# Shaping a minibinder against HPr

The starting design is a 93-residue minibinder that rests its first helix and third strand against the target, a bacterial HPr family phosphocarrier protein. All structures and outcomes here are computed predictions, and experiments might show something different.

Target sequence: MREITYVLKAPMGLHGRPAGLLAGAAGKYKCAIEVGSPAKMVNAKRVIGVMALTLKQGNEVTMTFDGDDEEAAAAFFADFLEKNV

Starting design: SYIVKLEKVEKRKVKFKGKLEPGTLHHFVFEVKDEDDADEVVQKLNLSPFIDVDDLKVKLTKKNGKYHLKVIPIGKINLDELKSVNPDIKIIQ

Computed backbone of the complex, before any changes:
């Protein structure tokens, strides 16, 4: 299992197009991917659930990756977060 | 696969409420089969090149065995572009 953390910089947080891009990209990986905060983690592949987290600019987001392609997924999403949110 | 944009959007009943004016909130109600169908609709709208919106506010409810997805786009809507996603969109005032 791999874990990354990031402080959101996007004005809309994990909503709108960034949420769509995150969920879409997560769907390409076989591993289980979760996103959220320590209090609430959701399936990153379900865009409605991601948006329901209501994570905003300045909030810390955590992503976890558990499965065969977890290393590739973690590397991709570390870069993804920096560039999109 | 979610990356293939469907040129043909069918079997979804869409209702629109509100005025098509800048600065006015508009909302759409989709009748969807299940939660996966709802996710697909929201995903298409979030990633659509035909809809120039900053965000979508969404709510999924289940009533009488049917799922209804309410979507409120934040930003400008072009009705012709939205109809390219679902040609059966009806405006209800």
């Amino acid at each position: 299992m791999r874990e990354i953390t990031y402080v959101l910089k996007a004005p809309m947080g994990l909503h709108g197009r960034p949420a769509g891009l995150l969920a879409g990209a997560a769907g390409k990986y076989k591993c289980a991917i979760e996103v959220g905060s320590p209090a609430k983690m959701v399936n990153a592949k379900r865009v409605i659930g991601v948006m329901a987290l209501t994570l905003k600019q300045g909030n810390e987001v955590t992503m976890t990756f558990d499965g065969d392609d977890e290393e590739a997924a973690a590397a991709f999403f570390a870069d993804f977060l920096e560039k999109n949110v | 696969s979610y990356i293939v944009k469907l040129e043909k959007v069918e079997k979804r009943k869409v209702k629109f409420k509100g005025k098509l004016e800048p600065g006015t909130l508009h909302h759409f109600v989709f009748e969807v089969k299940d939660e996966d169908d709802a996710d697909e609709v929201v995903q298409k709208l979030n990633l659509s090149p035909f809809i120039d919106v900053d965000d979508l506010k969404v709510k999924l409810t289940k009533k009488n065995g049917k799922y209804h997805l309410k979507v409120i786009p934040i930003g400008k809507i072009n009705l012709d572009e939205l109809k390219s996603v679902n040609p059966d969109i009806k405006i209800i005032q």

On the binder's helix, Glu35, Asp36 and Asp39 gather around the target's positively charged Arg46. Binder Val42 lies against the target's nonpolar Val47, Ile48 and Met51, while binder Gln43, Asn46 and Leu47 cover target Gly16, Arg17, Gly20 and Leu21. On the strand, Asp55 hydrogen-bonds to target His15 and the Gly16 backbone, and binder Val58 meets target Ile48.

## The helix and its neighbouring strands

Problem: What does A38K/D55N do to the starting design?

Solution: It is predicted to be very harmful. Binder Ala38, which grazes target Ile48, becomes long and positive, and Asp55 loses its charge beside target His15 and Gly16. The mutant cannot be placed reliably on the target, so either replacement could be responsible.

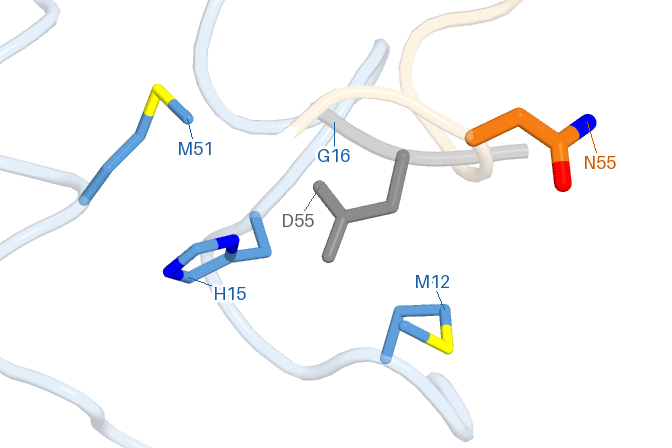
D55N laid onto the earlier pose, with the old side chain gray, the new one orange, and target Met12, His15, Gly16 and Met51 blue. Only one of the repeated predictions is pictured each time, with dashes for its possible hydrogen bonds; the text counts only contacts that most of the models share.

Problem: How does Y2S/V71L fare?

Solution: This mutant is predicted to be neutral and is not kept. Neither strand position has a lasting target contact before or after, which may explain the tolerance. Elsewhere, binder Ser48 gains a backbone hydrogen bond to target Arg17, while binder Asp39 loses some contacts.

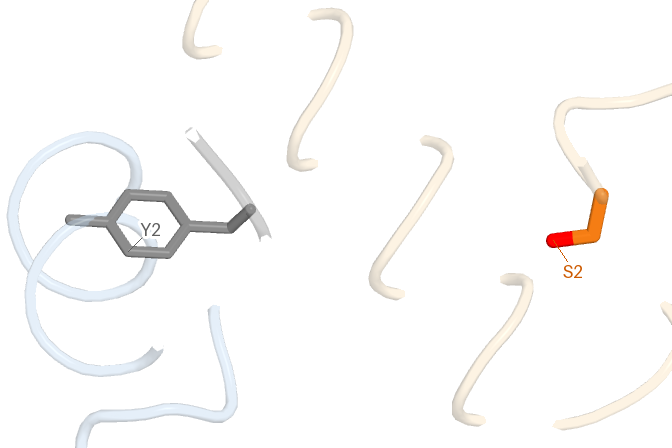
Y2S, with no target residue near enough to draw.

Problem: What follows from Q43D/D55E?

Solution: The mutant underperforms in silico. Binder Gln43 and Asp55 originally hydrogen-bond to the target backbone at Gly20 and Gly16. Shortening one side chain into an acid and lengthening the other may spoil that geometry, though the new pose is too uncertain to tell.

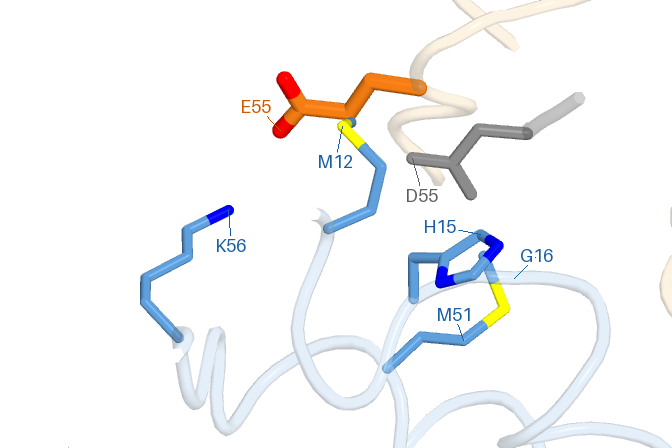
D55E beside target Met12, His15 and Gly16.

Problem: How does D39E/Q43R compare?

Solution: It brings a predicted loss. Binder Glu39 hydrogen-bonds to the backbone of target Val47 and Ile48 but lacks aspartate's salt bridge to target Arg46. Binder Arg43 only brushes target Gly20, where glutamine makes a hydrogen bond. The longer side chains may fit less precisely.

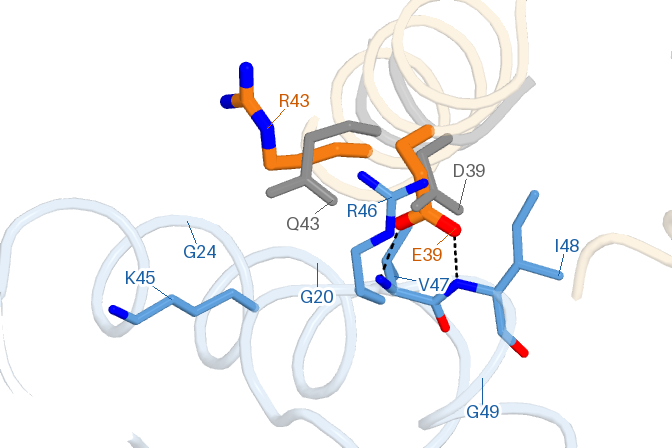
D39E/Q43R near target Gly20, Arg46, Val47 and Ile48.

Problem: What happens with E35L/D39Y?

Solution: The pair is predicted to be strongly deleterious. It removes two acids beside target Arg46, including binder Asp39 with its salt bridge. Lost charge pairing is a plausible cause, but no dependable pose emerges.

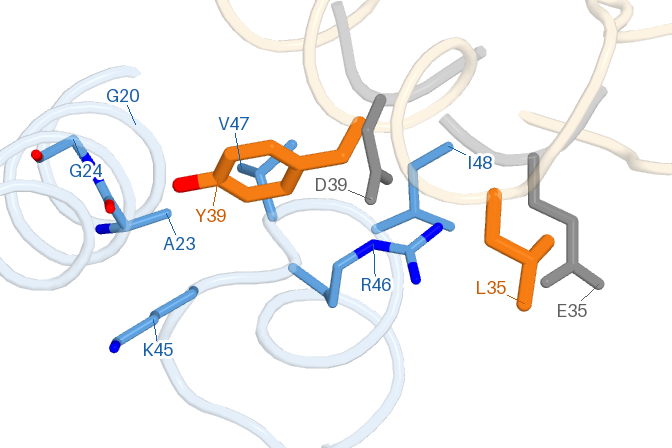
E35L/D39Y laid onto the earlier pose, near target Arg46, Val47 and Ile48.

Problem: What is the effect of L47Y/V58Y?

Solution: The predicted loss is large. Binder Leu47 originally rests on target Gly20 and Leu21, and binder Val58 on target Ile48. Tyrosines may suit these spots poorly, although their contacts cannot be modelled with confidence.

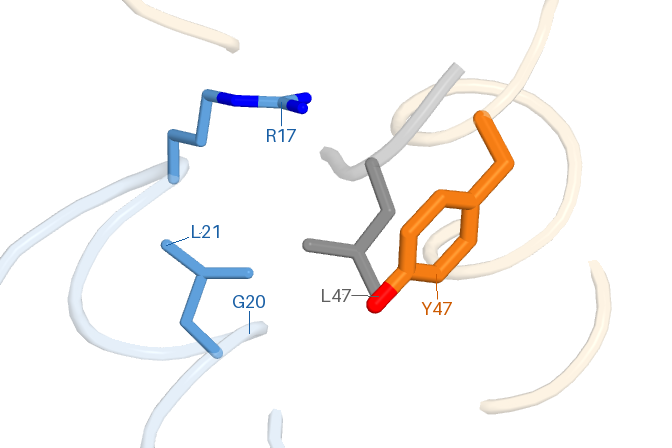
L47Y beside target Arg17, Gly20 and Leu21.

## The rim of the interface

Problem: How does D36Y/N78T perform?

Solution: It outperforms the starting design in silico and becomes the best design so far. Binder Tyr36 lies against target Arg46 in place of a salt bridge, and binder Glu35 now pairs with that arginine. Binder position 78 makes no steady contact either way. The rearrangement may help, but neither replacement is tested alone.

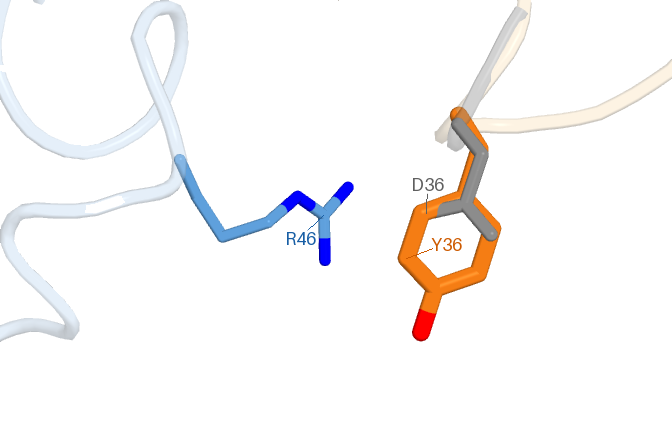
D36Y beside target Arg46.

Problem: What does Q43G/D54Y/L56R/K57Q do to this design?

Solution: It underperforms badly in silico. Binder Gly43 gives up the hydrogen bond to target Gly20. Binder Tyr54 extends its position's contact from target Met12 to His15, while binder Asp55 stops resting on both. The binder's Arg56 and Gln57 find no steady partners. Disturbing helix and strand together may account for the loss.

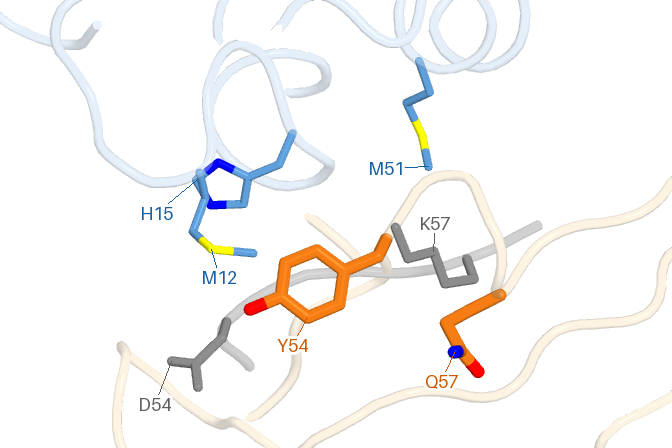
D54Y/K57Q near target Met12, His15 and Met51.

Problem: What comes of P49F/I74K?

Solution: This mutant is predicted to be harmful. Neither position steadily touches the target before or after, yet binder Asn46 and Asp55 lose hydrogen bonds to target Arg17 and Gly16. The effect may be indirect, perhaps because proline stiffens the loop after the helix.

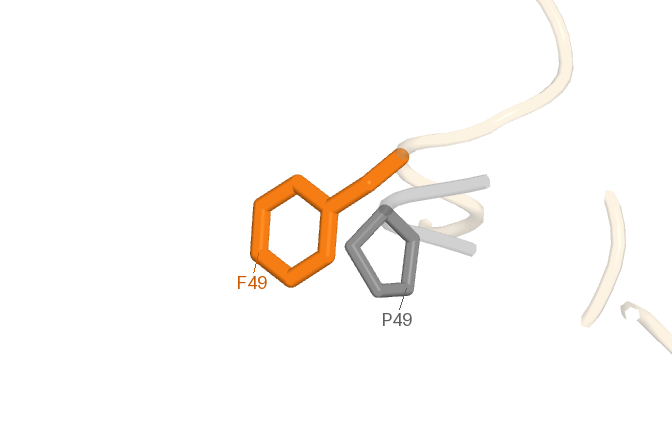
P49F, with no target residue within drawing range.

## The helix face along target Gly16 to Leu21

Problem: Where does N46L/L47Y leave the design?

Solution: The result is a predicted loss. Binder Leu46 stays on target Gly16 without asparagine's hydrogen bond, while binder Tyr47 keeps leucine's packing and adds a bond to the target Gly20 backbone. Binder Val42 loses contact with target Met51. These mixed changes offer no clear explanation.

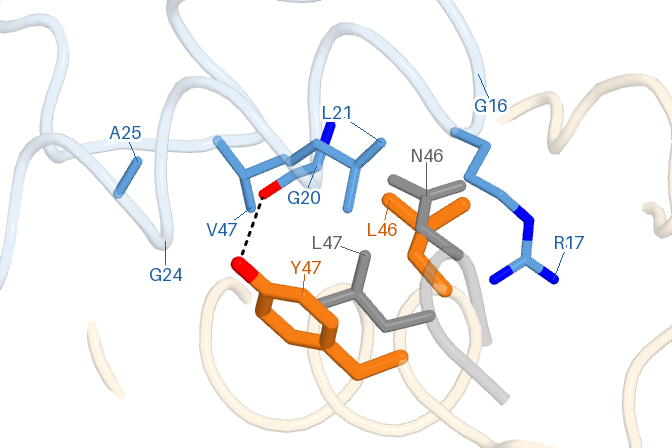
N46L/L47Y along target Gly16, Arg17, Gly20 and Leu21.

Problem: How does L20E/H26Q/Y36D/N46L fare?

Solution: It is predicted to be beneficial and is carried forward as the best design so far. Restored binder Asp36 regains its salt bridge to target Arg46. Binder Leu46 drops the hydrogen bond to target Gly16 but still covers it and keeps a backbone bond to target Arg17. Binder Asp55 regains its bond to target His15, while binder positions 20 and 26 remain without steady contacts. No single replacement can take the credit.

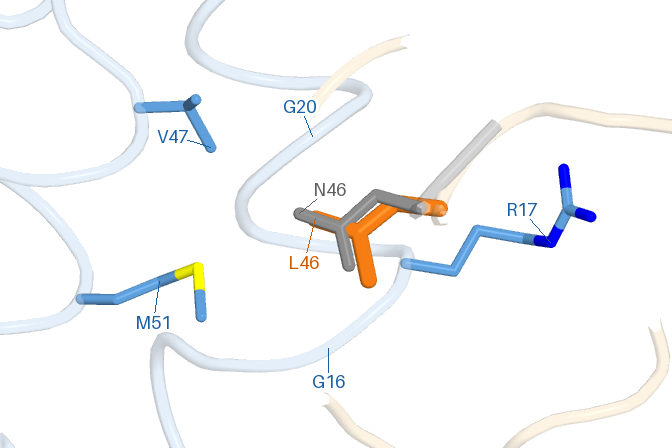
N46L among target Gly16, Arg17, Val47 and Met51.

Problem: What does D39N/L47Y change?

Solution: It produces a large predicted loss. Binder Asn39 still hydrogen-bonds to the target backbone but, being uncharged, cannot form a salt bridge with target Arg46. Binder Tyr47 retains only target Leu21, giving up Arg17 and Gly20. The helix seems to lose purchase at both ends.

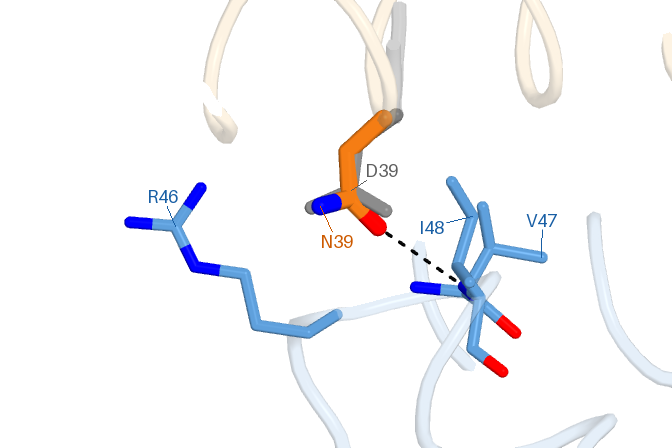
D39N beside target Arg46, Val47 and Ile48.

Problem: How does D36I/L47R compare?

Solution: The mutant is predicted to be deleterious. Binder Ile36 trades the salt bridge to target Arg46 for packing, and binder Arg47 keeps only target Gly20. Since the successful Tyr36 mutant makes a similar trade, losing leucine's fit is the likelier cause.

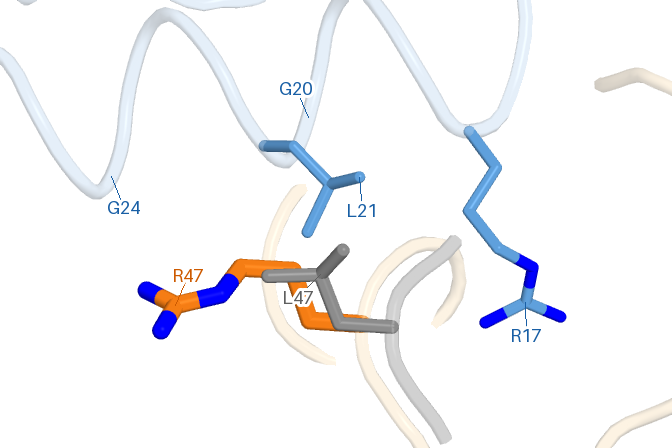
L47R near target Arg17, Gly20 and Leu21.

Problem: What happens with D36E/Q43A?

Solution: It is predicted to be harmless, though it is not kept. Binder Glu36 only skims target Arg46, but binder Glu35 takes up a salt bridge there, perhaps compensating. Binder Ala43 loses the hydrogen bond to target Gly20, suggesting that this bond is dispensable here.

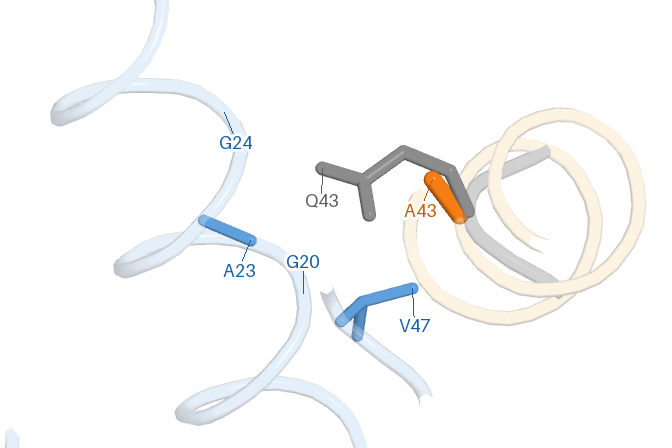
Q43A near target Gly20, Ala23 and Val47.

Problem: What follows from Q43N/L47E?

Solution: The mutant underperforms severely in silico. Binder Asn43 touches target Val47 but no longer Gly20, and binder Glu47 loses all of leucine's contacts. With alanine tolerated at binder position 43, a charge facing nonpolar target Leu21 is the stronger suspect.

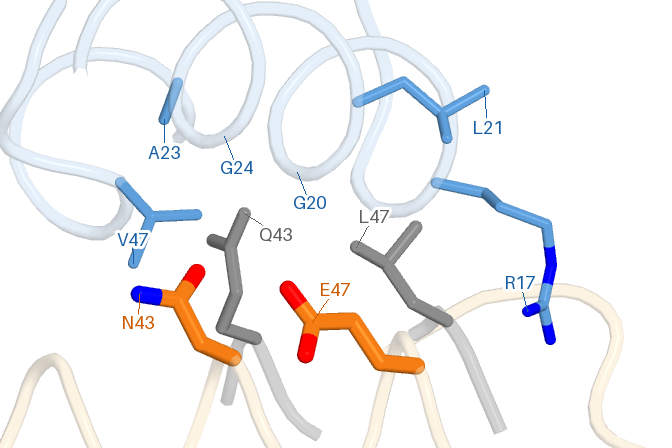
Q43N/L47E near target Arg17, Gly20, Leu21 and Val47.

## The acidic cluster and the nonpolar centre

Problem: What is the effect of E35G/D54P?

Solution: It is predicted to be very harmful. Binder Gly35 loses the backbone hydrogen bond to target Arg46. Binder Pro54, like the aspartate before it, hardly reaches the target, but neighbouring Asp55 loses its bonds to target His15 and Gly16. Glycine may loosen the helix, and proline may distort the strand.

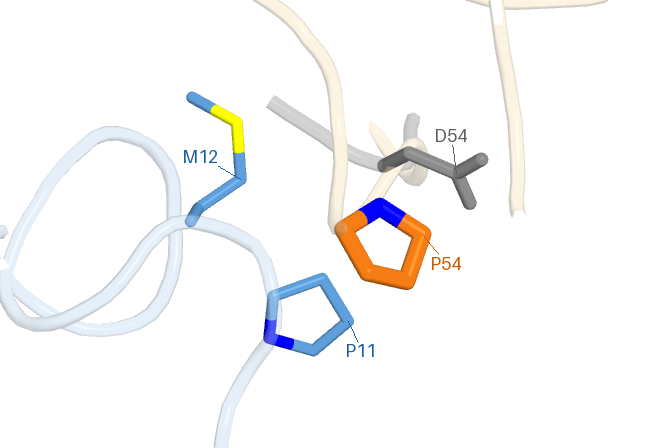
D54P near target Pro11 and Met12.

Problem: How does D39E/L46F perform?

Solution: A large loss is predicted. Binder Phe46 spreads beyond leucine's footprint onto target Gly20, Val47 and Met51, while binder Gln43 and Leu47 stop packing against that glycine. Binder Glu39 again lacks the salt bridge to target Arg46. The ring may win its contacts at its neighbours' expense.

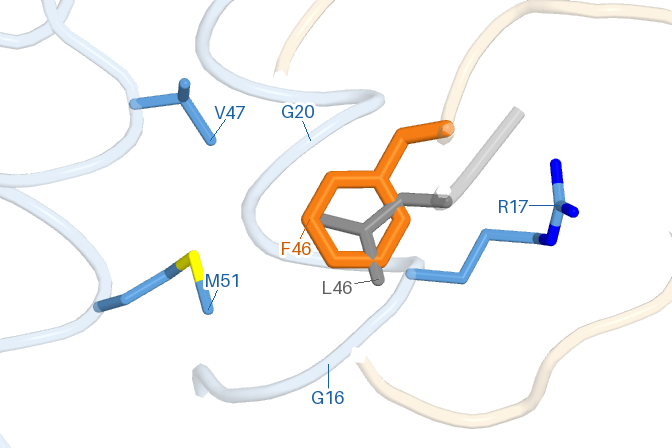
L46F among target Gly16, Arg17, Gly20, Val47 and Met51.

Problem: What comes of D36E/V42I/L47F/L69Y?

Solution: This mutant is predicted to be strongly deleterious. Binder Ile42 keeps valine's partners, and binder Tyr69 meets target Ile48 more fully than leucine does. However, binder Glu36 loses its salt bridge, and binder Phe47 loses target Arg17. Glu36 is tolerated in an earlier mutant, so added bulk is the more likely problem.

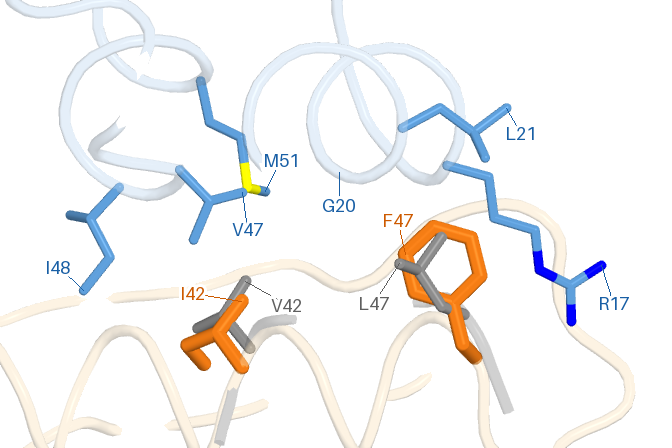
V42I/L47F near target Arg17, Leu21, Val47 and Ile48.

## The whole interface

The best design overall is the L20E/H26Q/Y36D/N46L mutant, which inherits Thr78. It differs from the start by L20E/H26Q/N46L/N78T and far outperforms it in silico, with a confidently modelled interface. Only Leu46 among these replacements steadily touches the target, so contacts alone do not explain the gain.

Final design: SYIVKLEKVEKRKVKFKGKEEPGTLQHFVFEVKDEDDADEVVQKLLLSPFIDVDDLKVKLTKKNGKYHLKVIPIGKITLDELKSVNPDIKIIQ

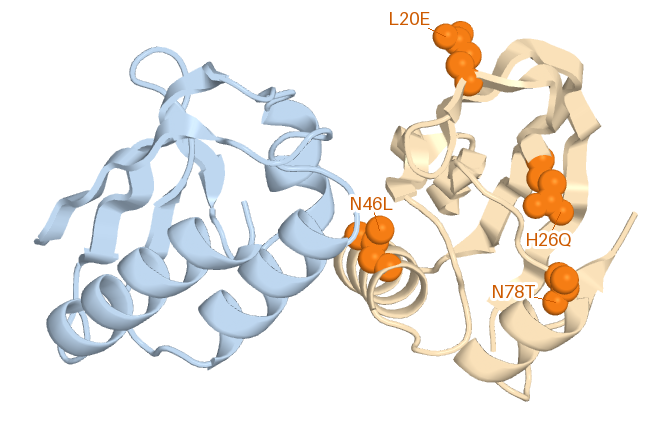
The final complex, with the target pale blue, the binder pale orange and side chains that differ from the start as orange spheres.

The predictions favor acidic side chains around target Arg46, especially binder Asp39, which combines a salt bridge with a hydrogen bond to the target Ile48 backbone. They also favor binder Asp55 beside target His15 and Gly16. Modest aliphatic side chains supply the packing: binder Val42 and Val58 against the target's Val47, Ile48 and Met51 patch, and binder Leu46 and Leu47 along target Gly16 to Leu21. Binder positions 36 and 43 allow some variation.

Because the replacements come in groups, the warnings are inferences. The predictions disfavor changing the length or charge of binder Asp39 or Asp55, putting aromatic or charged residues at binder position 47, crowding the nonpolar centre with rings, and introducing glycine or proline into the contacting helix and strand.